# Side-chain replacements in an antibody Fv against a Haliea peptide chaperone

The starting design is an antibody Fv modelled against a largely helical, acidic surface of the HPr-rel-A system PqqD family peptide chaperone from Haliea. All structures and effects on binding here are computed, and none has been tested by experiment.

Target sequence: MMHGWQLTSHDTLILEEVGDCVAVYSSATGETHLLDALPAEVLSCLSSGACLTHLELAVAVAEVADEPWENWQPQVCNVLERLASMQLVERFAR

Starting design: VH: QVQLVQSGAEVKKPGASVKVSCKAFGYTFTDRPMHWVRQAPGQGLEWVGWIDPEDGDTNYAQKFQGRVTMTRDTSISTAYMELSRLRSDDTAVYYCARGSPGGQKFLIWGQGTMVTVSS VL: DIQMTQSPSSVSASVGDRVTIACRASESIIIMLNWYQQRPGKAPQLLIYAVFRLHSGVPSRFSGSGSGTDFTLTINSLQPEDFATYYCQQYGSLPWTFGGGTKLEIK

Backbone model:
């Protein structure tokens, strides 16, 4: 069974560009995080209410970066784990 | 304004060759791959191949391997597709299309060139 | 080569209707799928890439969904300018291939 990822349930995220980074506010935690481009793009892909696997996210991110999607798998996995530790995303069984 | 302008319609007999040109305007010609896609009358789209205008490297669909040659002249920002040993089922509109950097999607299309092959 | 099968081959609909078009790949392409719109007498135009990403300037009434082998293009609240032929295209592996097209006609 391949697991998907989604935004943490019952959370509202407010994203704002700040220089080269993105500030994200989570209403569920009350915390503000400063994210680099890759974590911010991952959150953007999920913002549509989508539940996406790490492979699907790698493909989606690669479209913005104009690079082979295979190169993005390890980085996307690492970003997803980090975002989960911030309670911004969660695993979802598909 | 980004634009691709193709050469005019061609009528050919079976066994002949045709060379279609595609001139690029409004962007750096060597920055994006150029694709060729054809459409037989009343039919769907078929990818023929692509060329990297920077170094001239090509990739052709297997169906056309050995009959198609794609070239470019960077001094006039023009790509070419030559198809040899024409058959009646090569009758189609031939489009050039500027690809994304990875060659994965077709962003800007030429107006199309009708090639008619009849005896 | 990856074969792309579209259904239906044509559909009649009225302005304001919701229309769905299906595309199936012969093997998994993850989300490496684009949609194109072709109006009569015109070249195709990119509509959606990577299944769900709208190309610049495409109205929000267009959306895409699916993953793996089964994909759908949806048009909500059909407009007169949407009567055209729609093609899916895979970029999972070379050669790039297109579906056979779905012609959307006014009822």
């Amino acid at each position: 069974m391949m697991h998907g990822w989604q935004l943490t349930s019952h959370d509202t995220l407010i994203l704002e560009e700040v220089g080269d980074c993105v500030a994200v506010y989570s209403s569920a935690t009350g915390e503000t995080h400063l994210l680099d481009a890759l974590p911010a793009e991952v959150l953007s892909c999920l913002s549509s209410g989508a539940c996406l696997t790490h492979l699907e996210l790698a493909v989606a991110v690669a479209e913005v970066a104009d690079e082979p999607w295979e190169n993005w798998q390890p980085q996307v996995c690492n970003v997803l784990e980090r975002l989960a530790s911030m309670q911004l995303v969660e695993r979802f069984a598909r | 304004q980004v634009q691709l302008v193709q050469s005019g319609a061609e009528v050919k007999k079976p066994g002949a060759s045709v060379k279609v040109s595609c001139k690029a305007f409004g962007y750096t010609f060597t920055d994006r791959p150029m694709h060729w896609v054809r459409q037989a009358p009343g039919q769907g789209l078929e990818w023929v191949g692509w060329i990297d205008p920077e170094d001239g490297d090509t990739n052709y669909a297997q169906k056309f391997q050995g009959r198609v040659t794609m070239t470019r002249d960077t001094s006039i920002s023009t790509a070419y597709m030559e198809l040899s040993r024409l058959r009646s089922d090569d009758t189609a509109v031939y489009y050039c299309a500027r690809g994304s950097p990875g060659g994965q999607k077709f962003l800007i299309w030429g107006q199309g060139t009708m090639v008619t092959v009849s005896s | 080569d990856i074969q792309m099968t579209q259904s239906p081959s044509s559909v009649s609909a009225s302005v304001g209707d919701r229309v769905t078009i299906a595309c199936r790949a012969s093997e998994s392409i993850i989300i490496m799928l684009n949609w194109y719109q072709q109006r009569p007498g015109k070249a195709p135009q990119l509509l959606i890439y990577a299944v769900f990403r709208l190309h610049s300037g495409v109205p929000s009434r267009f959306s895409g969904s699916g993953s793996g082998t089964d994909f759908t293009l949806t048009i909500n609240s059909l407009q007169p300018e949407d009567f055209a032929t729609y093609y899916c295209q895979q970029y999972g592996s070379l050669p790039w291939t297109f579906g056979g097209g779905t012609k959307l006609e006014i009822k």

Numbering is sequential along each chain. Antibody residues are marked heavy-chain or light-chain.

In CDR-L1, light-chain Ile30, Ile31 and Met32 gather around target Val59, between them also covering target Leu55, Glu56, Ala60 and Trp69. Light-chain Tyr49, Ala50 and Tyr91 lie against target Glu63, which takes a hydrogen bond from the last of these and forms a salt bridge with heavy-chain Lys105. Light-chain Arg53 pairs with target Glu41 and hydrogen-bonds to the backbone of target Ala60. Elsewhere, light-chain Phe52 meets target Leu52, light-chain Ser67 hydrogen-bonds to target Glu56, and heavy-chain Pro101 rests on target Asp66.

Each candidate is made from, and compared with, the best design so far, called the parent sequence.

1. Q: What does light-chain Met32→Leu do in CDR-L1? A: Predicted binding is far weaker, and the parent sequence stands. Methionine lies against target Val59 and Trp69, whereas the leucine candidate cannot be placed reliably on the target. Both residues are hydrophobic, so this patch may need the reach and flexibility of an unbranched side chain.

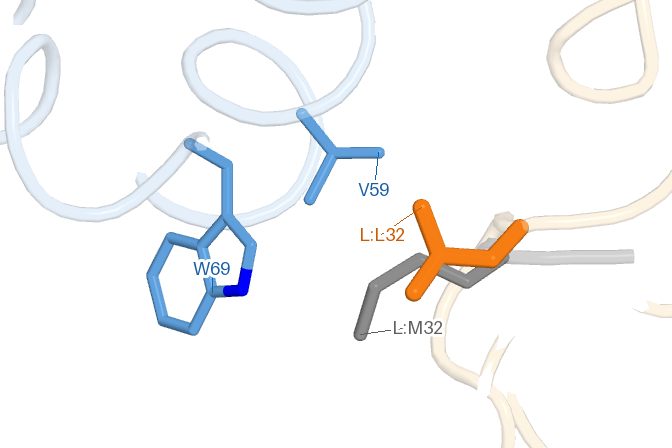
Light-chain Met32→Leu, with the old side chain in gray, the new one in orange, and target Val59 and Trp69 in blue. Here and below, any dashes link polar atoms that lie close in one sampled model; the description keeps to bonds found in a majority of the models.

2. Q: How does heavy-chain Ser100→Asn fare in CDR-H3? A: The calculation favors it, and it enters the parent sequence. Serine has no consistent partner on the target, while asparagine hydrogen-bonds to Asp66 in a target loop. The longer amide side chain probably brings a donor within reach of the carboxylate.

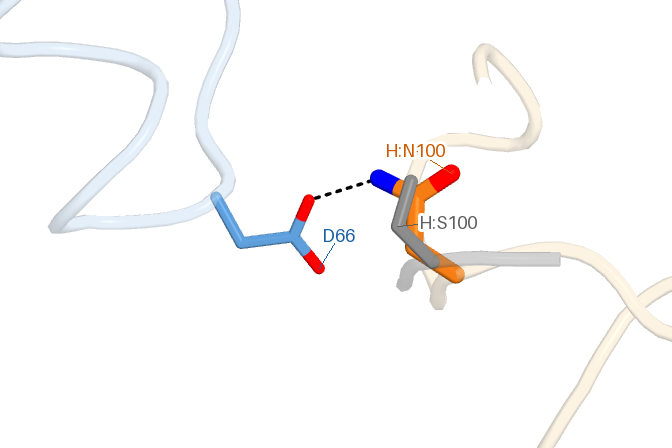
Heavy-chain Ser100→Asn beside target Asp66.

3. Q: What follows from combining light-chain Met32→Phe with light-chain Arg53→His in CDR-L2? A: Predicted affinity is much lower, and neither replacement is kept. In the parent, the methionine covers target Val59 and Trp69, and the arginine engages target Glu41 and the Ala60 backbone. The candidate has no dependable bound arrangement. A rigid phenyl ring may fit poorly, and the shorter, mostly neutral histidine is unlikely to preserve a salt bridge, but their effects cannot be separated.

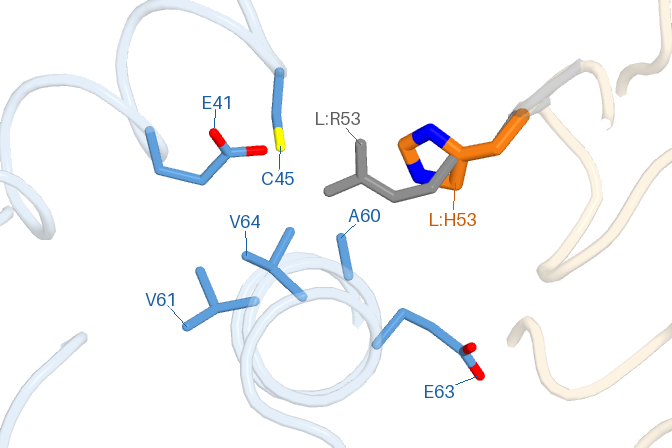
Light-chain Arg53→His, with the candidate laid onto the parent's pose, near target Glu41, Cys45, Ala60, Val61, Glu63 and Val64.

4. Q: What is the effect of heavy-chain Asn100→His? A: It is disfavored by the calculation, so asparagine stays. The hydrogen bond to target Asp66 disappears, and histidine finds no lasting contact in its place. Although histidine can donate hydrogen bonds, its ring apparently presents the donor in a less suitable position.

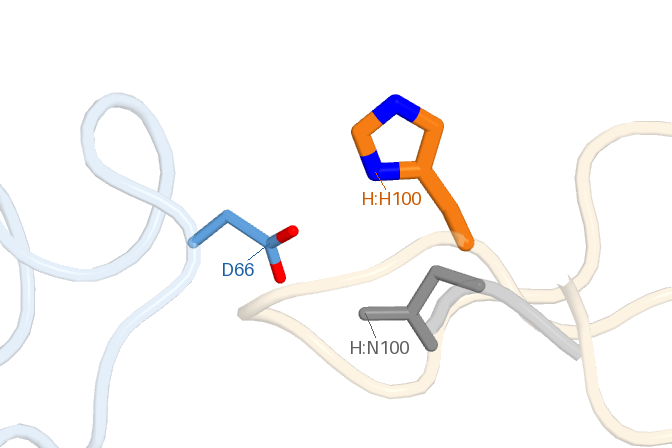
Heavy-chain Asn100→His beside target Asp66.

5. Q: How does heavy-chain Asn100→Trp fare together with the framework replacement light-chain Tyr49→Glu? A: The pair is predicted to destabilize the complex and is dropped. Tryptophan only grazes target Glu63 and Asp66, giving up asparagine's hydrogen bond. Glutamate puts a negative charge near target Glu63, where tyrosine provided packing. Light-chain Ala50 also loses contact with target Glu63, while light-chain Phe52 gains contact with target Ala60. The missing bond and the charge repulsion could each contribute.

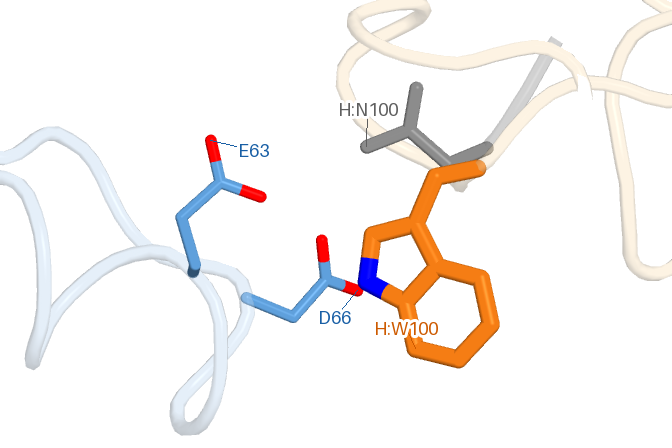
Heavy-chain Asn100→Trp with target Glu63 and Asp66.

6. Q: What happens with heavy-chain Gln104→Ser in CDR-H3 plus light-chain Tyr49→Lys? A: Predicted binding is stronger, and both replacements are carried forward. The glutamine only brushes target Asp66, and serine makes no regular contact. Lysine lies against target Glu63, as tyrosine does in the parent. A positive charge plausibly suits this acidic neighborhood, but no salt bridge from the new lysine appears here, and neither replacement can be credited alone.

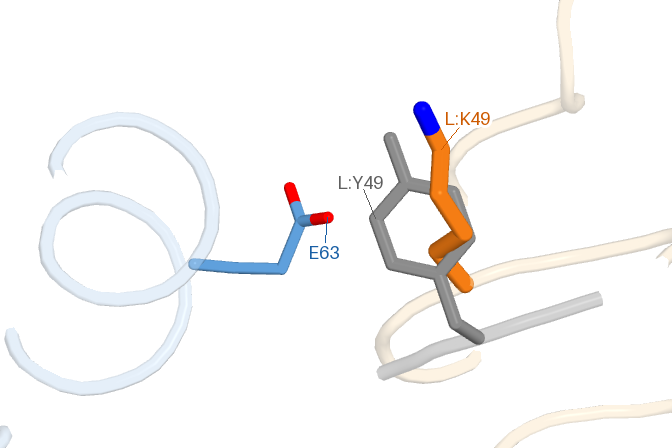
Light-chain Tyr49→Lys beside target Glu63.

7. Q: What does light-chain Tyr91→Leu do in CDR-L3? A: The calculation strongly disfavors it, and tyrosine remains. In the current parent, the tyrosine touches target Val59 and Glu63 only lightly, yet with leucine the binding orientation becomes uncertain. Such slight contacts do not explain so large a loss. The ring may help support the surrounding antibody loops.

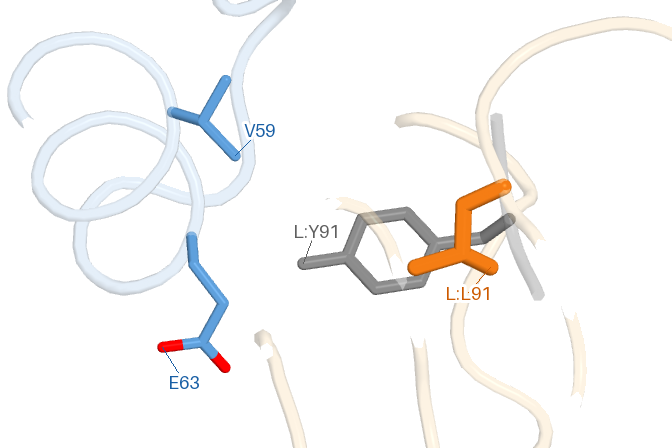
Light-chain Tyr91→Leu with target Val59 and Glu63.

8. Q: How does the complex respond to light-chain Ala50→Trp in CDR-L2? A: Predicted affinity is far lower, leaving the parent sequence unchanged. Alanine sits directly against Glu63 on the target helix, and no trustworthy placement emerges for the tryptophan candidate. Where a methyl group already reaches the target, there is probably too little room for an indole ring.

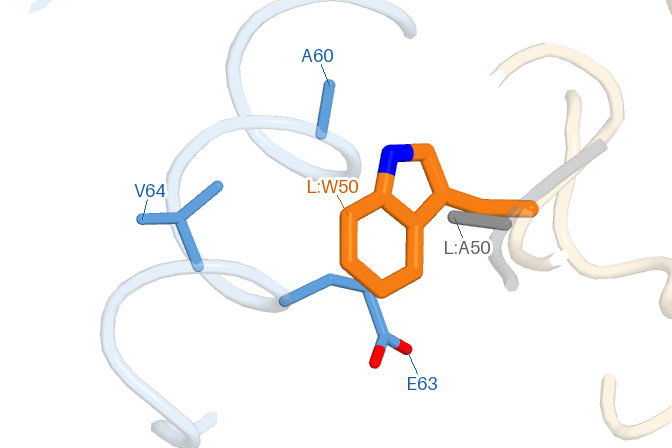
Light-chain Ala50→Trp with target Ala60, Glu63 and Val64.

9. Q: What comes of heavy-chain Lys105→Arg in CDR-H3? A: It is predicted to destabilize the complex greatly, so lysine is retained. Both side chains form a salt bridge with target Glu63, and the contacts therefore leave the result unexplained. Preserving a charge and its partner does not make two residues interchangeable.

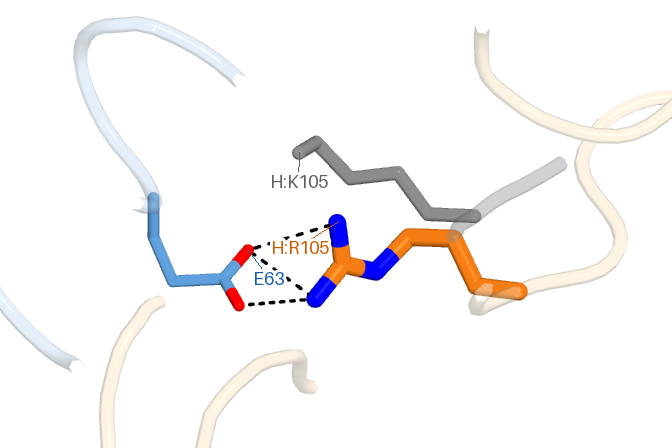
Heavy-chain Lys105→Arg beside target Glu63.

10. Q: How does heavy-chain Asn100→His fare now that the parent carries heavy-chain Ser104 and light-chain Lys49? A: Predicted binding is much weaker, and asparagine again stays. Target Asp66 loses its hydrogen bonds to this position and to the heavy-chain Gly102 backbone, along with its packing against heavy-chain Pro101. The salt bridge to target Glu63 passes from heavy-chain Lys105 to light-chain Lys49, and heavy-chain Gly103 gains backbone-to-backbone hydrogen bonds with target Ala62 and Ala65. CDR-H3 seems to shift into an arrangement whose new contacts do not repay those lost.

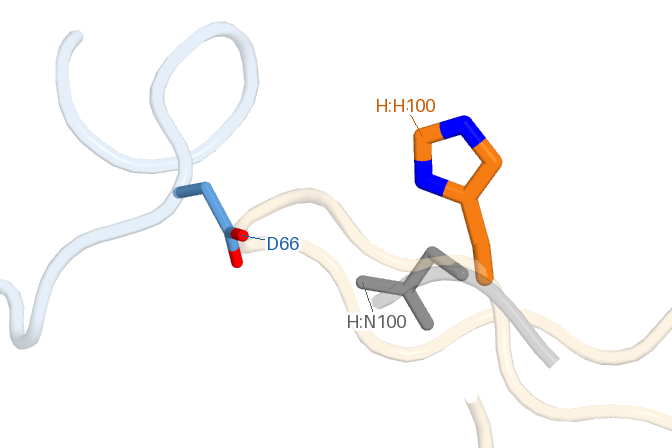
Heavy-chain Asn100→His shown with target Asp66.

11. Q: What is the effect of light-chain Ile31→Arg in CDR-L1? A: This candidate is heavily disfavored by the calculation and is set aside. Isoleucine fits against Glu56, Val59 and Ala60 on the target helix, while the arginine candidate yields no reliable model of the complex. Even beside an acidic residue, compact hydrophobic packing appears more useful here than a long, charged side chain.

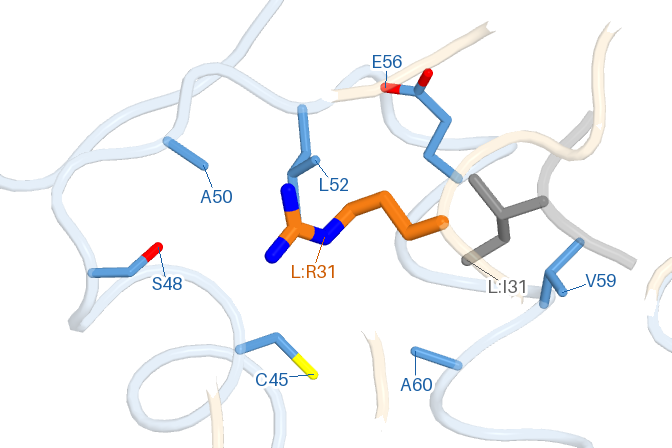
Light-chain Ile31→Arg among target Cys45, Ser48, Ala50, Leu52, Glu56, Val59 and Ala60.

12. Q: What happens next door with light-chain Ile30→Val? A: Predicted affinity is lower, so isoleucine is kept. In this parent it contacts target Glu56, Val59 and Trp69, whereas valine contacts target Leu55 and Glu56. Valine has the same branching but one less carbon, and probably falls short of the hydrophobic patch at target Val59 and Trp69.

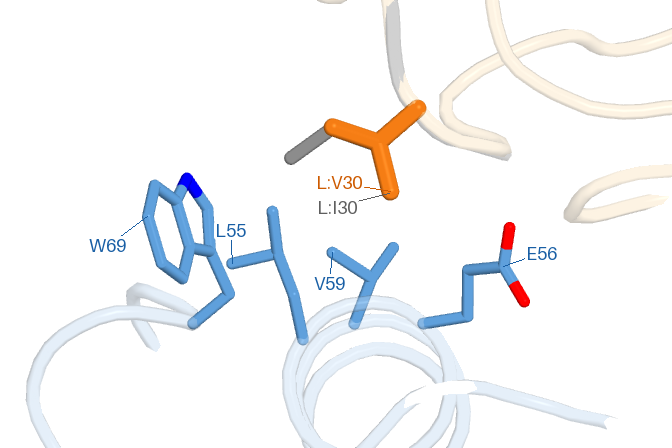
Light-chain Ile30→Val with target Leu55, Glu56, Val59 and Trp69.

13. Q: How does light-chain Phe52→Arg fare in CDR-L2? A: Predicted binding is about the same, and the parent sequence is retained. Phenylalanine rests on target Cys45 and Leu52. Arginine only skims the latter, while light-chain Ser67 gains a hydrogen bond to target Arg94. The gain may offset the loss, or the ring's packing may contribute little.

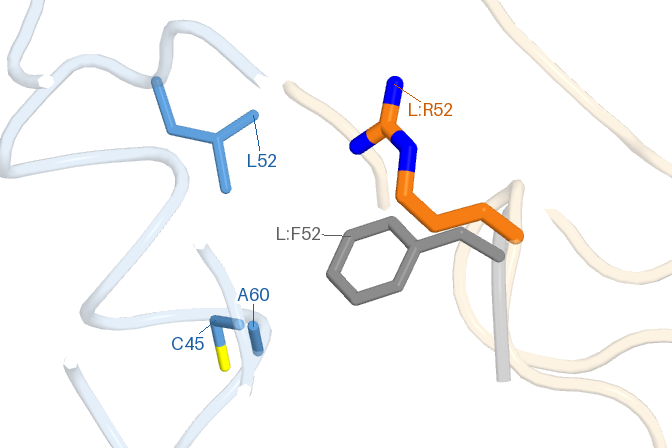
Light-chain Phe52→Arg with target Cys45, Leu52 and Ala60.

14. Q: What does light-chain Met32→Pro do? A: A large destabilization of the complex is predicted, and methionine stays. The parent's packing against target Val59 and Trp69 gives way to a complex that cannot be modelled with confidence. Like leucine, proline lacks methionine's reach, and its ring may also distort the CDR-L1 backbone.

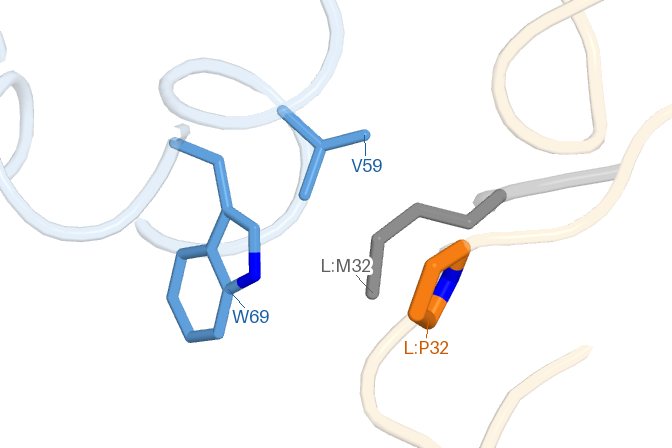
Light-chain Met32→Pro with target Val59 and Trp69.

15. Q: What comes of heavy-chain Gly102→Leu in CDR-H3? A: Predicted affinity is higher, and this candidate becomes the parent sequence. The backbone hydrogen bond to target Asp66 persists, and the new side chain lies along Asp66, Glu67 and Pro68 of the target loop. Leucine likely helps by covering the proline ring and the nonpolar parts of the acidic residues, surface that glycine cannot reach.

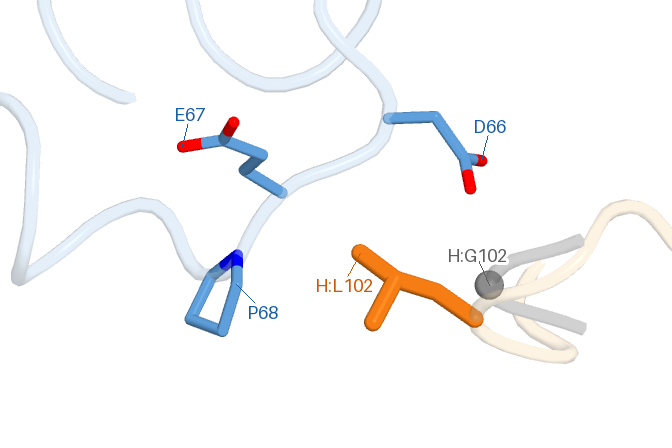
Heavy-chain Gly102→Leu with target Asp66, Glu67 and Pro68.

16. Q: What is the effect of heavy-chain Ser104→Gln, which restores the starting residue? A: Predicted binding is essentially unchanged, and serine stays. Neither residue holds a steady contact with the target, although heavy-chain Leu102 loses its backbone hydrogen bond to target Asp66. This tolerance suggests that light-chain Lys49 supplies the gain in candidate 6, though the parent has changed since then.

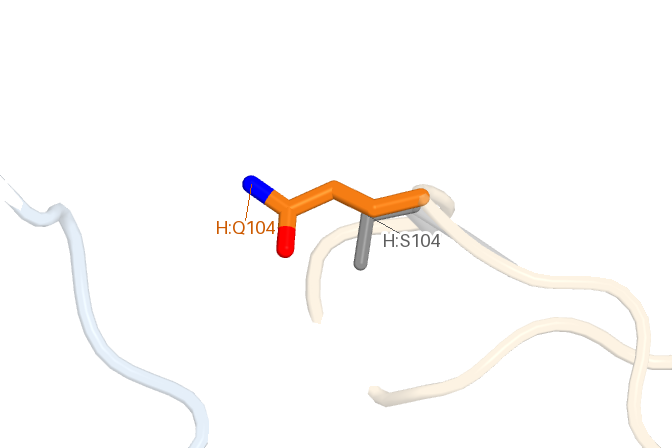
Heavy-chain Ser104→Gln, with no target residue close enough to be drawn.

The best design overall is candidate 15, which carries heavy-chain Ser100→Asn, Gly102→Leu and Gln104→Ser together with light-chain Tyr49→Lys. Its predicted binding is far stronger than that of the starting design, and its interface is modelled with confidence.

Final design: VH: QVQLVQSGAEVKKPGASVKVSCKAFGYTFTDRPMHWVRQAPGQGLEWVGWIDPEDGDTNYAQKFQGRVTMTRDTSISTAYMELSRLRSDDTAVYYCARGNPLGSKFLIWGQGTMVTVSS VL: DIQMTQSPSSVSASVGDRVTIACRASESIIIMLNWYQQRPGKAPQLLIKAVFRLHSGVPSRFSGSGSGTDFTLTINSLQPEDFATYYCQQYGSLPWTFGGGTKLEIK

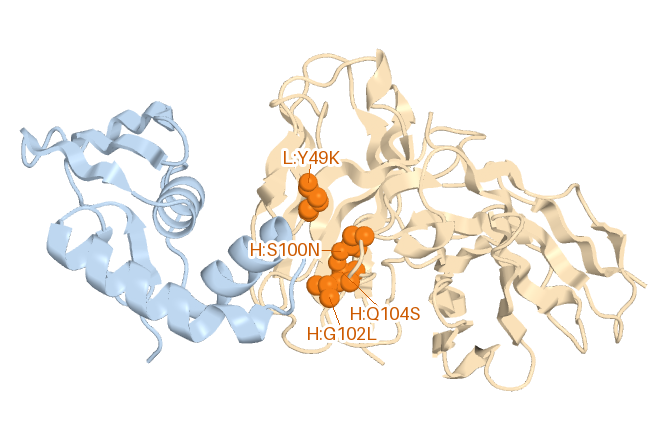
The whole final complex, with the target in pale blue, the antibody in pale orange, and side chains that differ from the start as orange spheres.

On this target, the predictions favor closely fitted hydrophobic side chains around target Val59 and Trp69: isoleucine at light-chain positions 30 and 31, and methionine at 32. Along the target loop from Asp66 to Pro68, they favor a hydrogen-bonding asparagine at heavy-chain position 100 and leucine's packing at 102. Around target Glu63, they favor a small residue at light-chain position 50, lysine at heavy-chain position 105 and probably lysine at light-chain position 49, with light-chain Tyr91 retained despite its light contact.

In the final model, light-chain Arg53 forms salt bridges with target Glu41 and Glu63, though its contribution is never isolated. Light-chain position 52 and heavy-chain position 104 tolerate the alternatives tried. The predictions argue against shortening, stiffening or charging the hydrophobic CDR-L1 residues, adding bulk at light-chain position 50, putting a ring at heavy-chain position 100 and, less certainly, placing an acid beside target Glu63. Even conservative replacements, such as light-chain Met32→Leu and heavy-chain Lys105→Arg, can carry a large predicted cost.